The target is a bacterial gluconate 5-dehydrogenase, possibly only part of the full protein. The site is a largely hydrophobic surface formed by helices, strands and an N-terminal loop.

Target sequence: MSIESLNAFSMDFFSLKGKTAIVTGGNSGLGQAFAMALAKAGANVFIPSFVKDNGETKEMIEKQGVEVDFMQVDITAEGAPQKIIAACCERFGTVDILVNNAGICKLNKVLDFGRADWDPMIDVNLTAAFELSYEAAKIMIPQKSGKIINICSLFSYIRWSMVTCLFCH

Starting minibinder, the first parent: GRPRTFILLDGDRVVATVTAYPDGRADVIFRRPLRDADREAVRRVSGVDDPPDDRVTIPIPHLVLLAILLP

Backbone model:
């Protein structure tokens, strides 16, 4: 196998050129790192985020030779999933990859956190990720192409509570 | 900061447990047998020619690429 054969195989198998990825909360922290990896692989990136972008993430991603757009939005707000998918499709024409990163499970004070407060908070964040995945699937299924990646943090407080935020792609 | 734990799923099946460290590395421990296609995905995201049968260490951003490449 020649070097050129090997390189062509790698590019075909690994390249995301022409694909569009949604990364929720993709303009800070871990989400920014995921958005950058997708951009380096060739994907255009759409970033719905609670926090307005300050231009930093835009510049970083555009330097990779791809396009990026942002939407300031609370993903748990009523109607947000539909608006996010519609805006992404309007801008880029498709959704090929969805990374559910924002709003999934954070605990800072486990001992102060009662079971009654825990269950509703988990349901709202999981419901938001599920609803966004449902709306993305409406695009992905007819086009016979798509991946949904759920970034779920396990927070384990072994002696008092265990939290599992599990969603599949 | 403290390490963060993730679970990589395929449907309702656990594929891997992931520990993401503050230094930007992630340890991925597979919970299913790796097939040849899985090993190829691991080589692609890690740059390691002969990775261990059940684990890999990769940059945290490469976690999404691994998730896409796994069959």
């Amino acid at each position: 196998m020649s070097i050129e054969s090997l390189n062509a195989f790698s590019m075909d198998f690994f390249s995301l050129k022409g694909k569009t990825a949604i990364v929720t909360g993709g303009n800070s922290g871990l989400g920014q790192a995921f958005a950058m990896a997708l951009a380096k692989a060739g994907a255009n990136v759409f970033i719905p985020s609670f926090v307005k972008d300050n231009g930093e993430t835009k510049e970083m991603i555009e330097k990779q030779g791809v396009e990026v757009d942002f939407m300031q939005v609370d993903i748990t707000a009523e109607g947000a999933p539909q608006k996010i998918i519609a805006a992404c499709c309007e801008r880029f024409g498709t959704v090929d990859i969805l990374v559910n990163n924002a709003g999934i499970c954070k605990l800072n004070k486990v001992l102060d956190f009662g079971r009654a407060d825990w269950d509703p908070m988990i349901d709202v964040n999981l419901t938001a990720a599920f609803e966004l995945s449902y709306e993305a699937a409406k695009i992905m299924i007819p086009q016979k192409s798509g991946k949904i990646i759920n970034i779920c943090s396990l927070f384990s407080y072994i002696r008092w509570s265990m939290v599992t935020c599990l969603f599949c792609h | 900061g403290r390490p963060r734990t993730f679970i990589l799923l395929d449907g309702d099946r656990v594929v891997a447990t992931v520990t993401a460290y503050p230094d930007g590395r992630a340890d991925v421990i597979f919970r299913r047998p790796l097939r040849d296609a899985d090993r190829e995905a691991v080589r692609r995201v890690s740059g390691v020619d002969d990775p261990p049968d059940d684990r890999v260490t990769i940059p945290i951003p490469h976690l999404v690429l691994l998730a896409i490449l796994l069959p």

All structures and binding outcomes here are computed, and no affinity has been measured. Mutations are always in the binder, and each mutant is compared with the parent, the best design so far.

## Mutant 1

The mutations are p.Phe6Lys and p.Glu40Asp. In the binder's first strand, Phe6 packs against target Leu30, Ile151 and Cys152, while Glu40, in its first helix, has no steady contact. Predicted binding is essentially unchanged. The pose shifts, Lys6 only grazes target Trp160 and Asp40 stays unengaged, suggesting that the aromatic packing is dispensable.

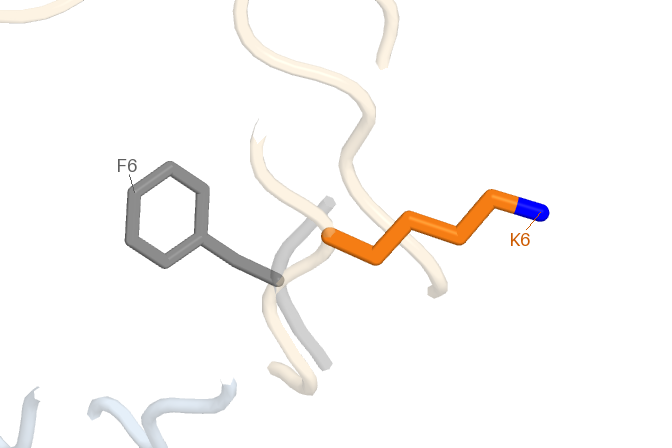
The p.Phe6Lys site, with no target residue close enough to draw; close-ups show old side chains gray, new ones orange and target residues blue. In every panel, a dashed line is a polar contact in that particular model; the text goes by what most predictions agree on, which may be fewer bonds.

## Mutant 2

Both p.Leu65Asp and p.Ile68Met fall in the second helix. Leu65 rests on target Phe14 and Ala37; Ile68 contacts target Leu16, Ile97 and Ile149, with a backbone hydrogen bond to Lys147. The mutant is a poorer predicted binder. In a shifted pose, Met68 keeps that bond, while Asp65 lies against target Phe13 and Phe14. Burying a carboxylate there is probably costly, though neither mutation is isolated.

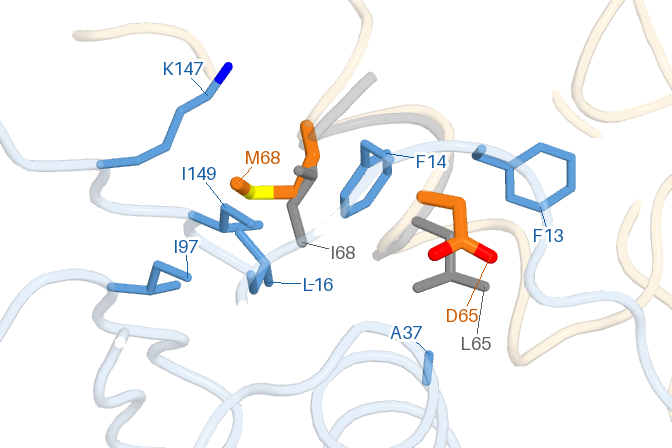
The p.Leu65Asp and p.Ile68Met sites with target Phe13, Phe14, Ile97 and Ile149.

## Mutant 3

This mutant combines p.Arg4Met, p.Phe6Ile and p.Val64Asp. Arg4 skims target Leu30, Phe6 lies on the Leu30 patch, and Val64, in the second helix, meets target Phe34 and Leu38. It is predicted to bind far worse, and no reliable pose emerges. A charge in Val64's nonpolar niche is the likeliest cause.

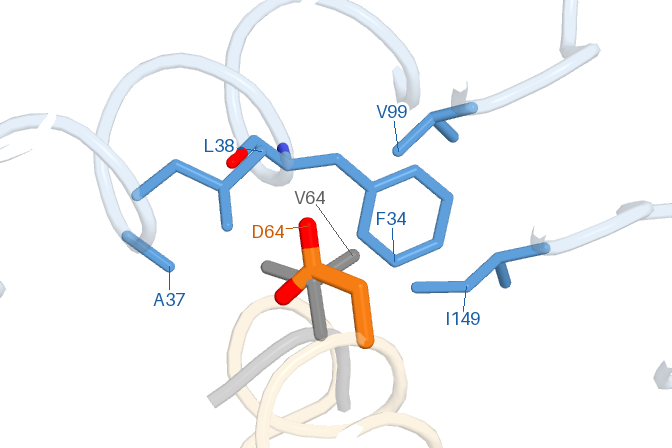
The p.Val64Asp site with target Phe34, Ala37 and Leu38.

## Mutant 4

Here p.Gly11Met alters a loop residue that brushes target Cys168, and p.Arg44Thr a first-helix residue lying on target Phe13 and Phe14. The pair is predicted to be neutral. As the pose shifts, Met11 hardly reaches target Val163. Thr44 retains Phe14 and makes a backbone hydrogen bond to target Ser10, perhaps offsetting the loss of Phe13.

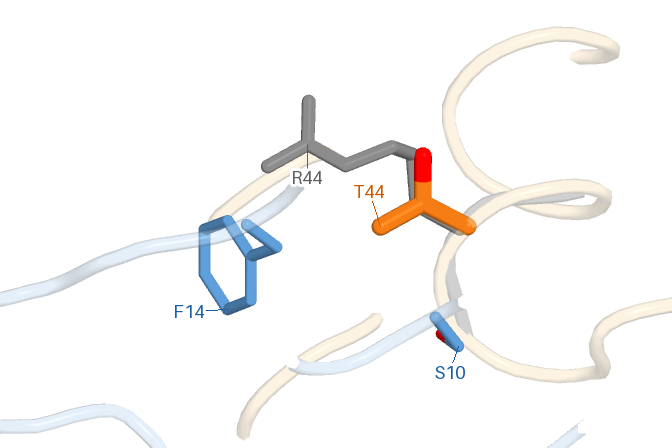
The p.Arg44Thr site with target Ser10 and Phe14.

## Mutant 5

The mutations are p.Leu9Phe and p.Val64Ala. Leu9 contacts target Leu166, Phe167 and Cys168, with a backbone hydrogen bond to His169; Val64 touches target Phe34 and Leu38. Predicted binding is reduced. Phe9 of the binder only grazes target Thr164 and Phe167, and the smaller Ala64 loses Leu38. Either loss could be responsible.

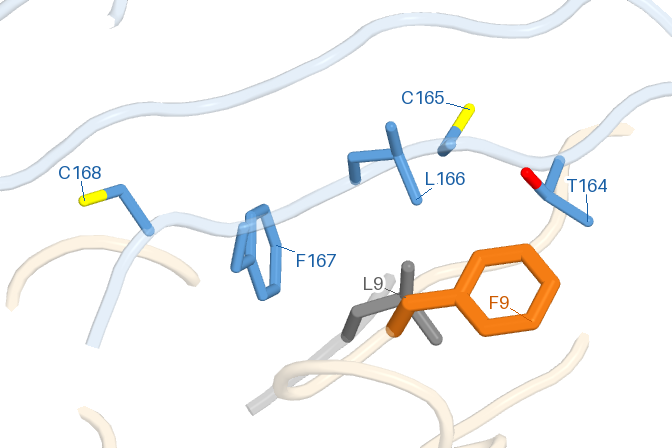
The p.Leu9Phe site with target Thr164 through Cys168.

## Mutant 6

This one carries p.Leu9Met, p.Gly11Val and p.Leu65Met. Leu9 and, faintly, Gly11 touch the target's C-terminal tail, and Leu65 touches target Phe14 and Ala37. The set is predicted to be tolerated, with no clear gain. In a new pose, Met9 and Val11 pair backbones with target Asn150 and Ile148, and Met65 spreads over more hydrophobic target residues, including Leu16, Leu38 and Ala41. Methionine seems to suit this surface, but the added contacts do not explain the flat result.

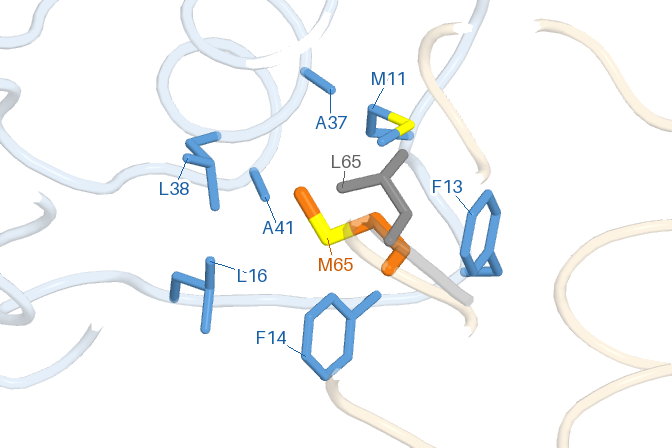
The p.Leu65Met site with target Phe13, Phe14, Leu16, Ala37 and Leu38.

## Mutant 7

Aromatics enter through p.Thr5Trp, p.Arg44Phe and p.Pro61Phe. Thr5 packs and pairs backbones with target Leu154, Arg44 covers target Phe13 and Phe14, and Pro61, in the second helix, sits on target Ala33. The combination is predicted to be deleterious. The binder moves: Trp5 loses Leu154, Phe44 keeps only Phe14, and Phe61 adds target Ala37. The bulky rings may disturb the fit.

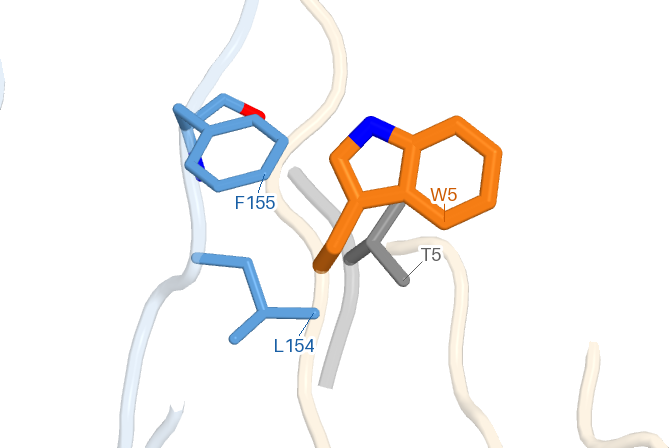
The p.Thr5Trp site with target Leu154 and Phe155.

## Mutant 8

The mutations p.Phe6Glu, p.Pro61Lys and p.Val64Ala replace residues touching target Leu30, Ala33 and Phe34, respectively. Predicted binding is sharply reduced, with no dependable pose. Since position 6 has already accepted a charged residue, the changes to the second helix's nonpolar face are the stronger suspects.

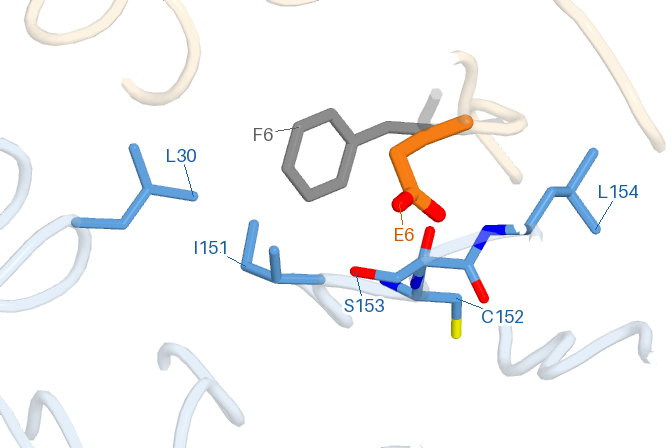
The p.Phe6Glu mutant overlaid on the parent's pose, with target Leu30, Ile151 and Cys152.

## Mutant 9

This mutant has p.Glu40Arg, p.Ile68Phe and p.Leu69Lys. Glu40 lacks a steady partner, Ile68 nestles among target Leu16, Ile97 and Ile149, and Leu69 leans on target Phe14. The set is predicted to be severely damaging, and the binder cannot be placed with confidence. A rigid ring may crowd the pocket, and lysine may cover Phe14 poorly.

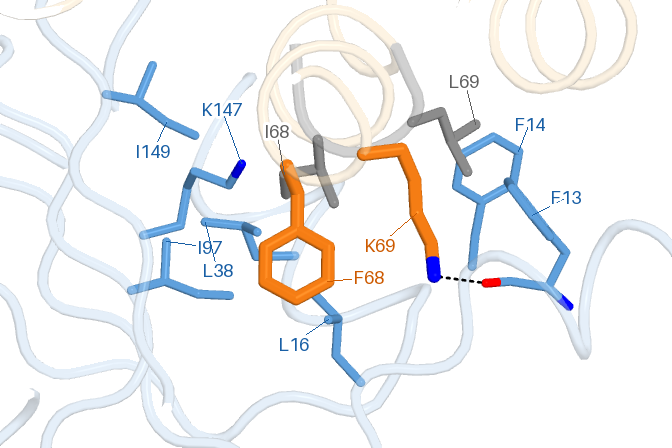
The p.Ile68Phe and p.Leu69Lys sites with target Phe14, Leu16, Ile97 and Ile149.

## Mutant 10

In the first strand, p.Arg4Asn and p.Thr5Ser replace a glancing contact with target Leu30 and the pairing with target Leu154. Predicted binding is about the same. Asn4 skims target Phe155 and Ser5 holds no steady contact, so the Leu154 pairing apparently contributes little.

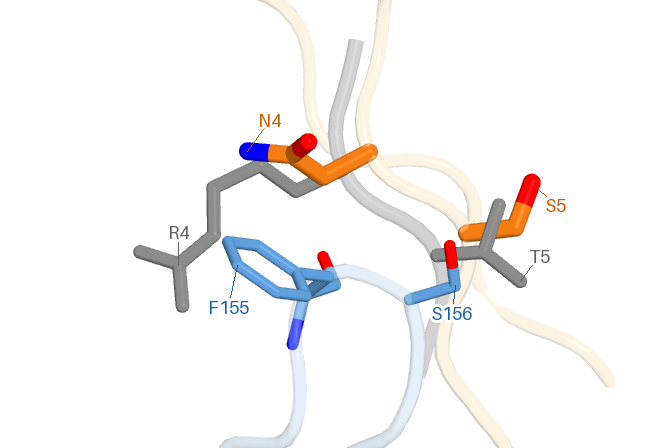
The p.Arg4Asn and p.Thr5Ser sites with target Phe155 and Ser156.

## Mutant 11

Next come p.Phe6Leu, at the target's Leu30 patch, and p.Arg44Tyr, over target Phe13 and Phe14. They are predicted to be neutral. After a shift in pose, Leu6 is disengaged, while Tyr44 extends to target Phe9 and Ser10. Gain and loss may cancel, or neither position may matter much.

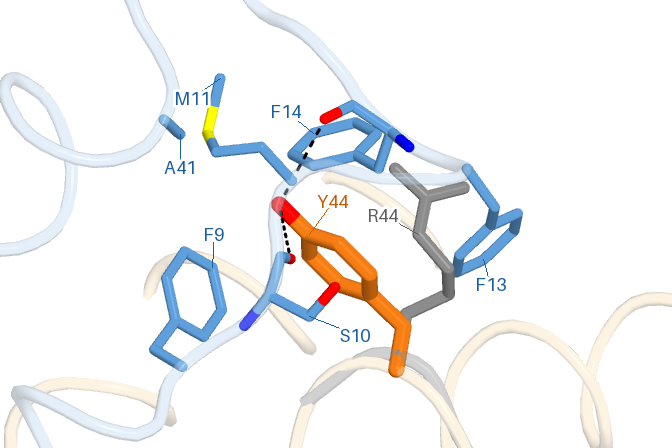
The p.Arg44Tyr site with target Phe9, Ser10, Phe13 and Phe14.

## Mutant 12

The first strand receives p.Ile7Lys and p.Leu9Ile. Ile7 brushes target Cys152 and Leu166, and Leu9 holds the target's tail. The mutant is a better predicted binder and becomes the parent. The pose shifts so that Lys7 and Ile9 form backbone hydrogen bonds with target Ile158 and Trp160, and Ile9 packs against target Arg159. This pairing may explain the gain, although neither mutation can be credited alone.

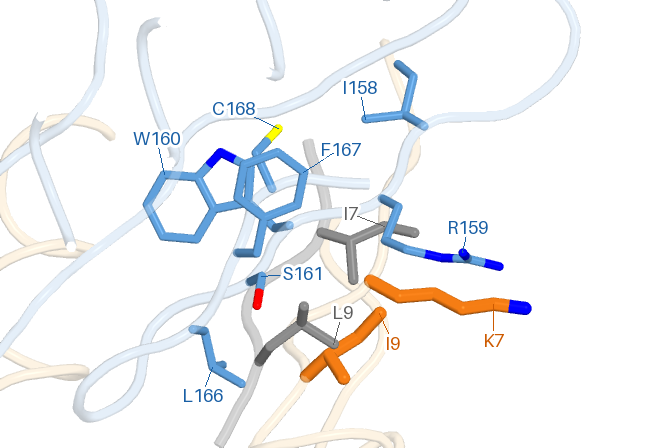
The p.Ile7Lys and p.Leu9Ile sites with target Ile158, Arg159 and Trp160.

## Mutant 13

The mutations are p.Val18Ile in the second strand and p.Val45Thr and p.Ser46Trp in the first helix. Val45 grazes target Phe9, and the others have no steady contact. Predicted binding is improved, and all three are carried forward. With the pose adjusted, Thr45 meets target Phe9 and Phe14 and pairs backbones with Ser10. Trp46 also covers Phe9, while Ile18 stays unengaged. Better burial of the target's aromatic loop is a plausible reason.

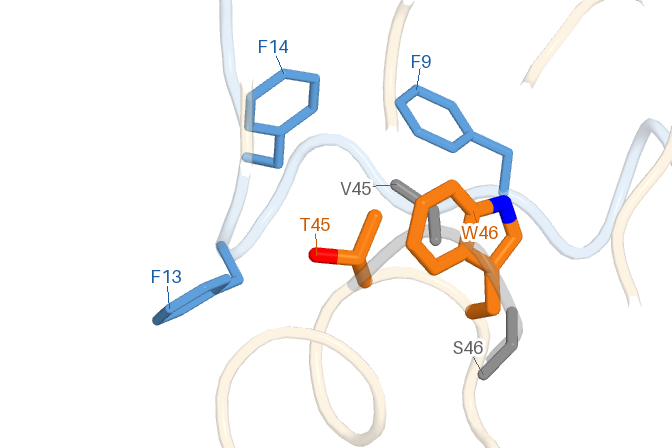
The p.Val45Thr and p.Ser46Trp sites with target Phe9, Phe13 and Phe14.

## Mutant 14

Here p.Gly11Ser changes a now unengaged loop residue, and p.Val64Met the contact with target Phe34 and Leu38. The mutant is predicted to bind worse. Ser11 remains free, and Met64 reaches further, to target Val99, Ile149 and Ile151, but the pose shifts and binder Pro59 leaves target Leu6. The longer side chain may overfill the niche.

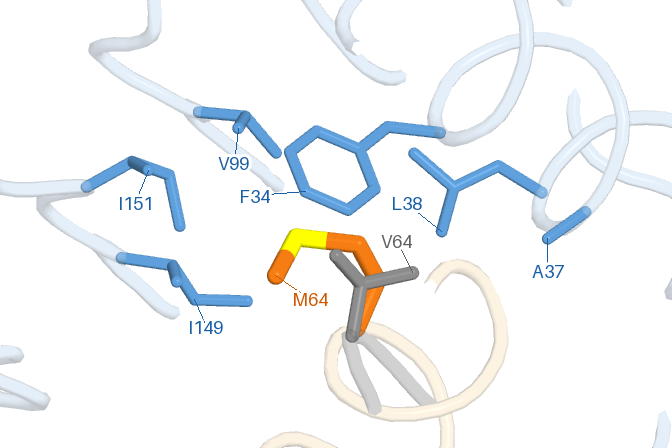
The p.Val64Met site with target Phe34, Leu38, Val99, Ile149 and Ile151.

## Mutant 15

This mutant pairs p.Leu8Gln, at a strand residue without steady contact, with p.Pro61Arg, opposite target Ala33. The pair is predicted to be deleterious. Gln8 reaches target Trp160, and Arg61 adds target Ala37 and a hydrogen bond to Asn7. These gains do not explain the decline; proline's rigidity may help start the second helix.

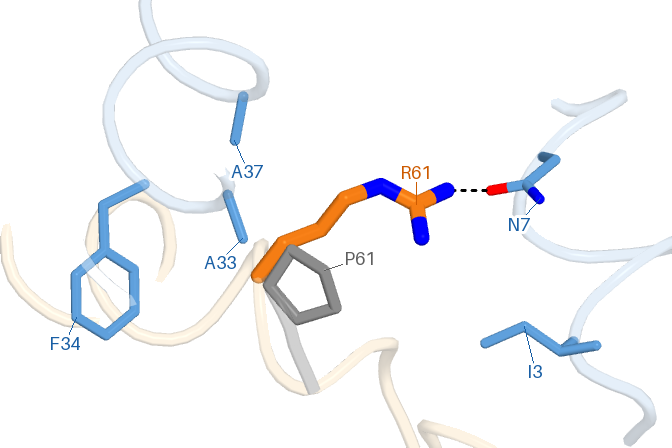
The p.Pro61Arg site with target Asn7, Ala33 and Ala37.

## Mutant 16

The mutations are p.Val18Ile's successor p.Ile18Tyr, along with p.Ile68Phe and p.Leu70Lys. Ile18 is unengaged, Ile68 fills its pocket and now touches target Phe14, and both Ile68 and Leu70 make backbone hydrogen bonds to target Lys147. Predicted binding is reduced. In a shifted pose, Tyr18 skims target Ser156 through Ile158, Phe68 loses Phe14, and both Lys147 bonds disappear, as does Thr45's bond to target Ser10. The ring may unseat the helix end, and Lys70 may repel Lys147.

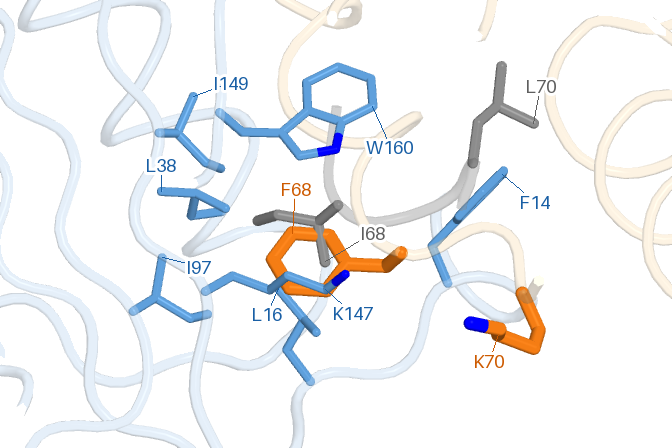
The p.Ile68Phe and p.Leu70Lys sites with target Phe14, Leu16, Ile97 and Lys147.

## What the target favors

The best design is mutant 13, carrying p.Ile7Lys, p.Leu9Ile, p.Val18Ile, p.Val45Thr and p.Ser46Trp. It is predicted to bind far better than the start, with a confidently modelled interface.

Final sequence: GRPRTFKLIDGDRVVATITAYPDGRADVIFRRPLRDADREAVRRTWGVDDPPDDRVTIPIPHLVLLAILLP

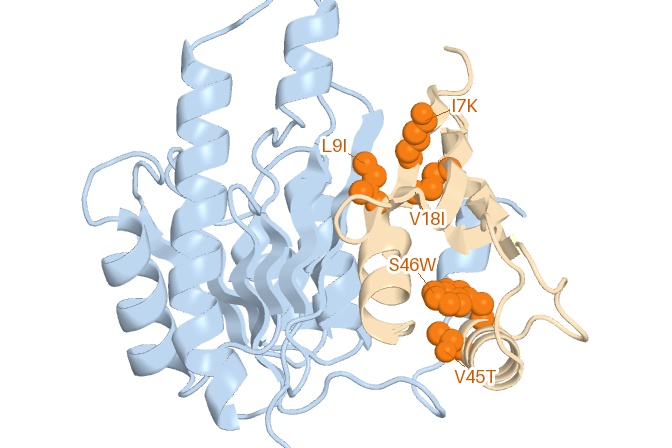
The final complex, target pale blue and binder pale orange, with side chains that differ from the start as orange spheres.

The predictions favor a nonpolar second helix: Pro61 on target Ala33, compact Val64 on target Phe34 and Leu38, leucine or methionine at 65, Ile68 among target Leu16, Ile97 and Ile149, and Leu69 on target Phe14. Backbone hydrogen bonds from binder residues 67, 68 and 70 hold target Lys147. On the first helix, they favor Thr45 and a large aromatic at 46 against the target's Phe9 to Phe14 loop, while position 44 is more permissive.

The first strand's contacts vary with pose and are absent from the final interface, even though Lys7 and Ile9 arrived with a predicted gain. The changes to avoid are charges on the second helix's contact face, replacing Pro61, a smaller or longer residue at 64, and phenylalanine at 68. Each appears only in poorer predicted binders, though always alongside other mutations.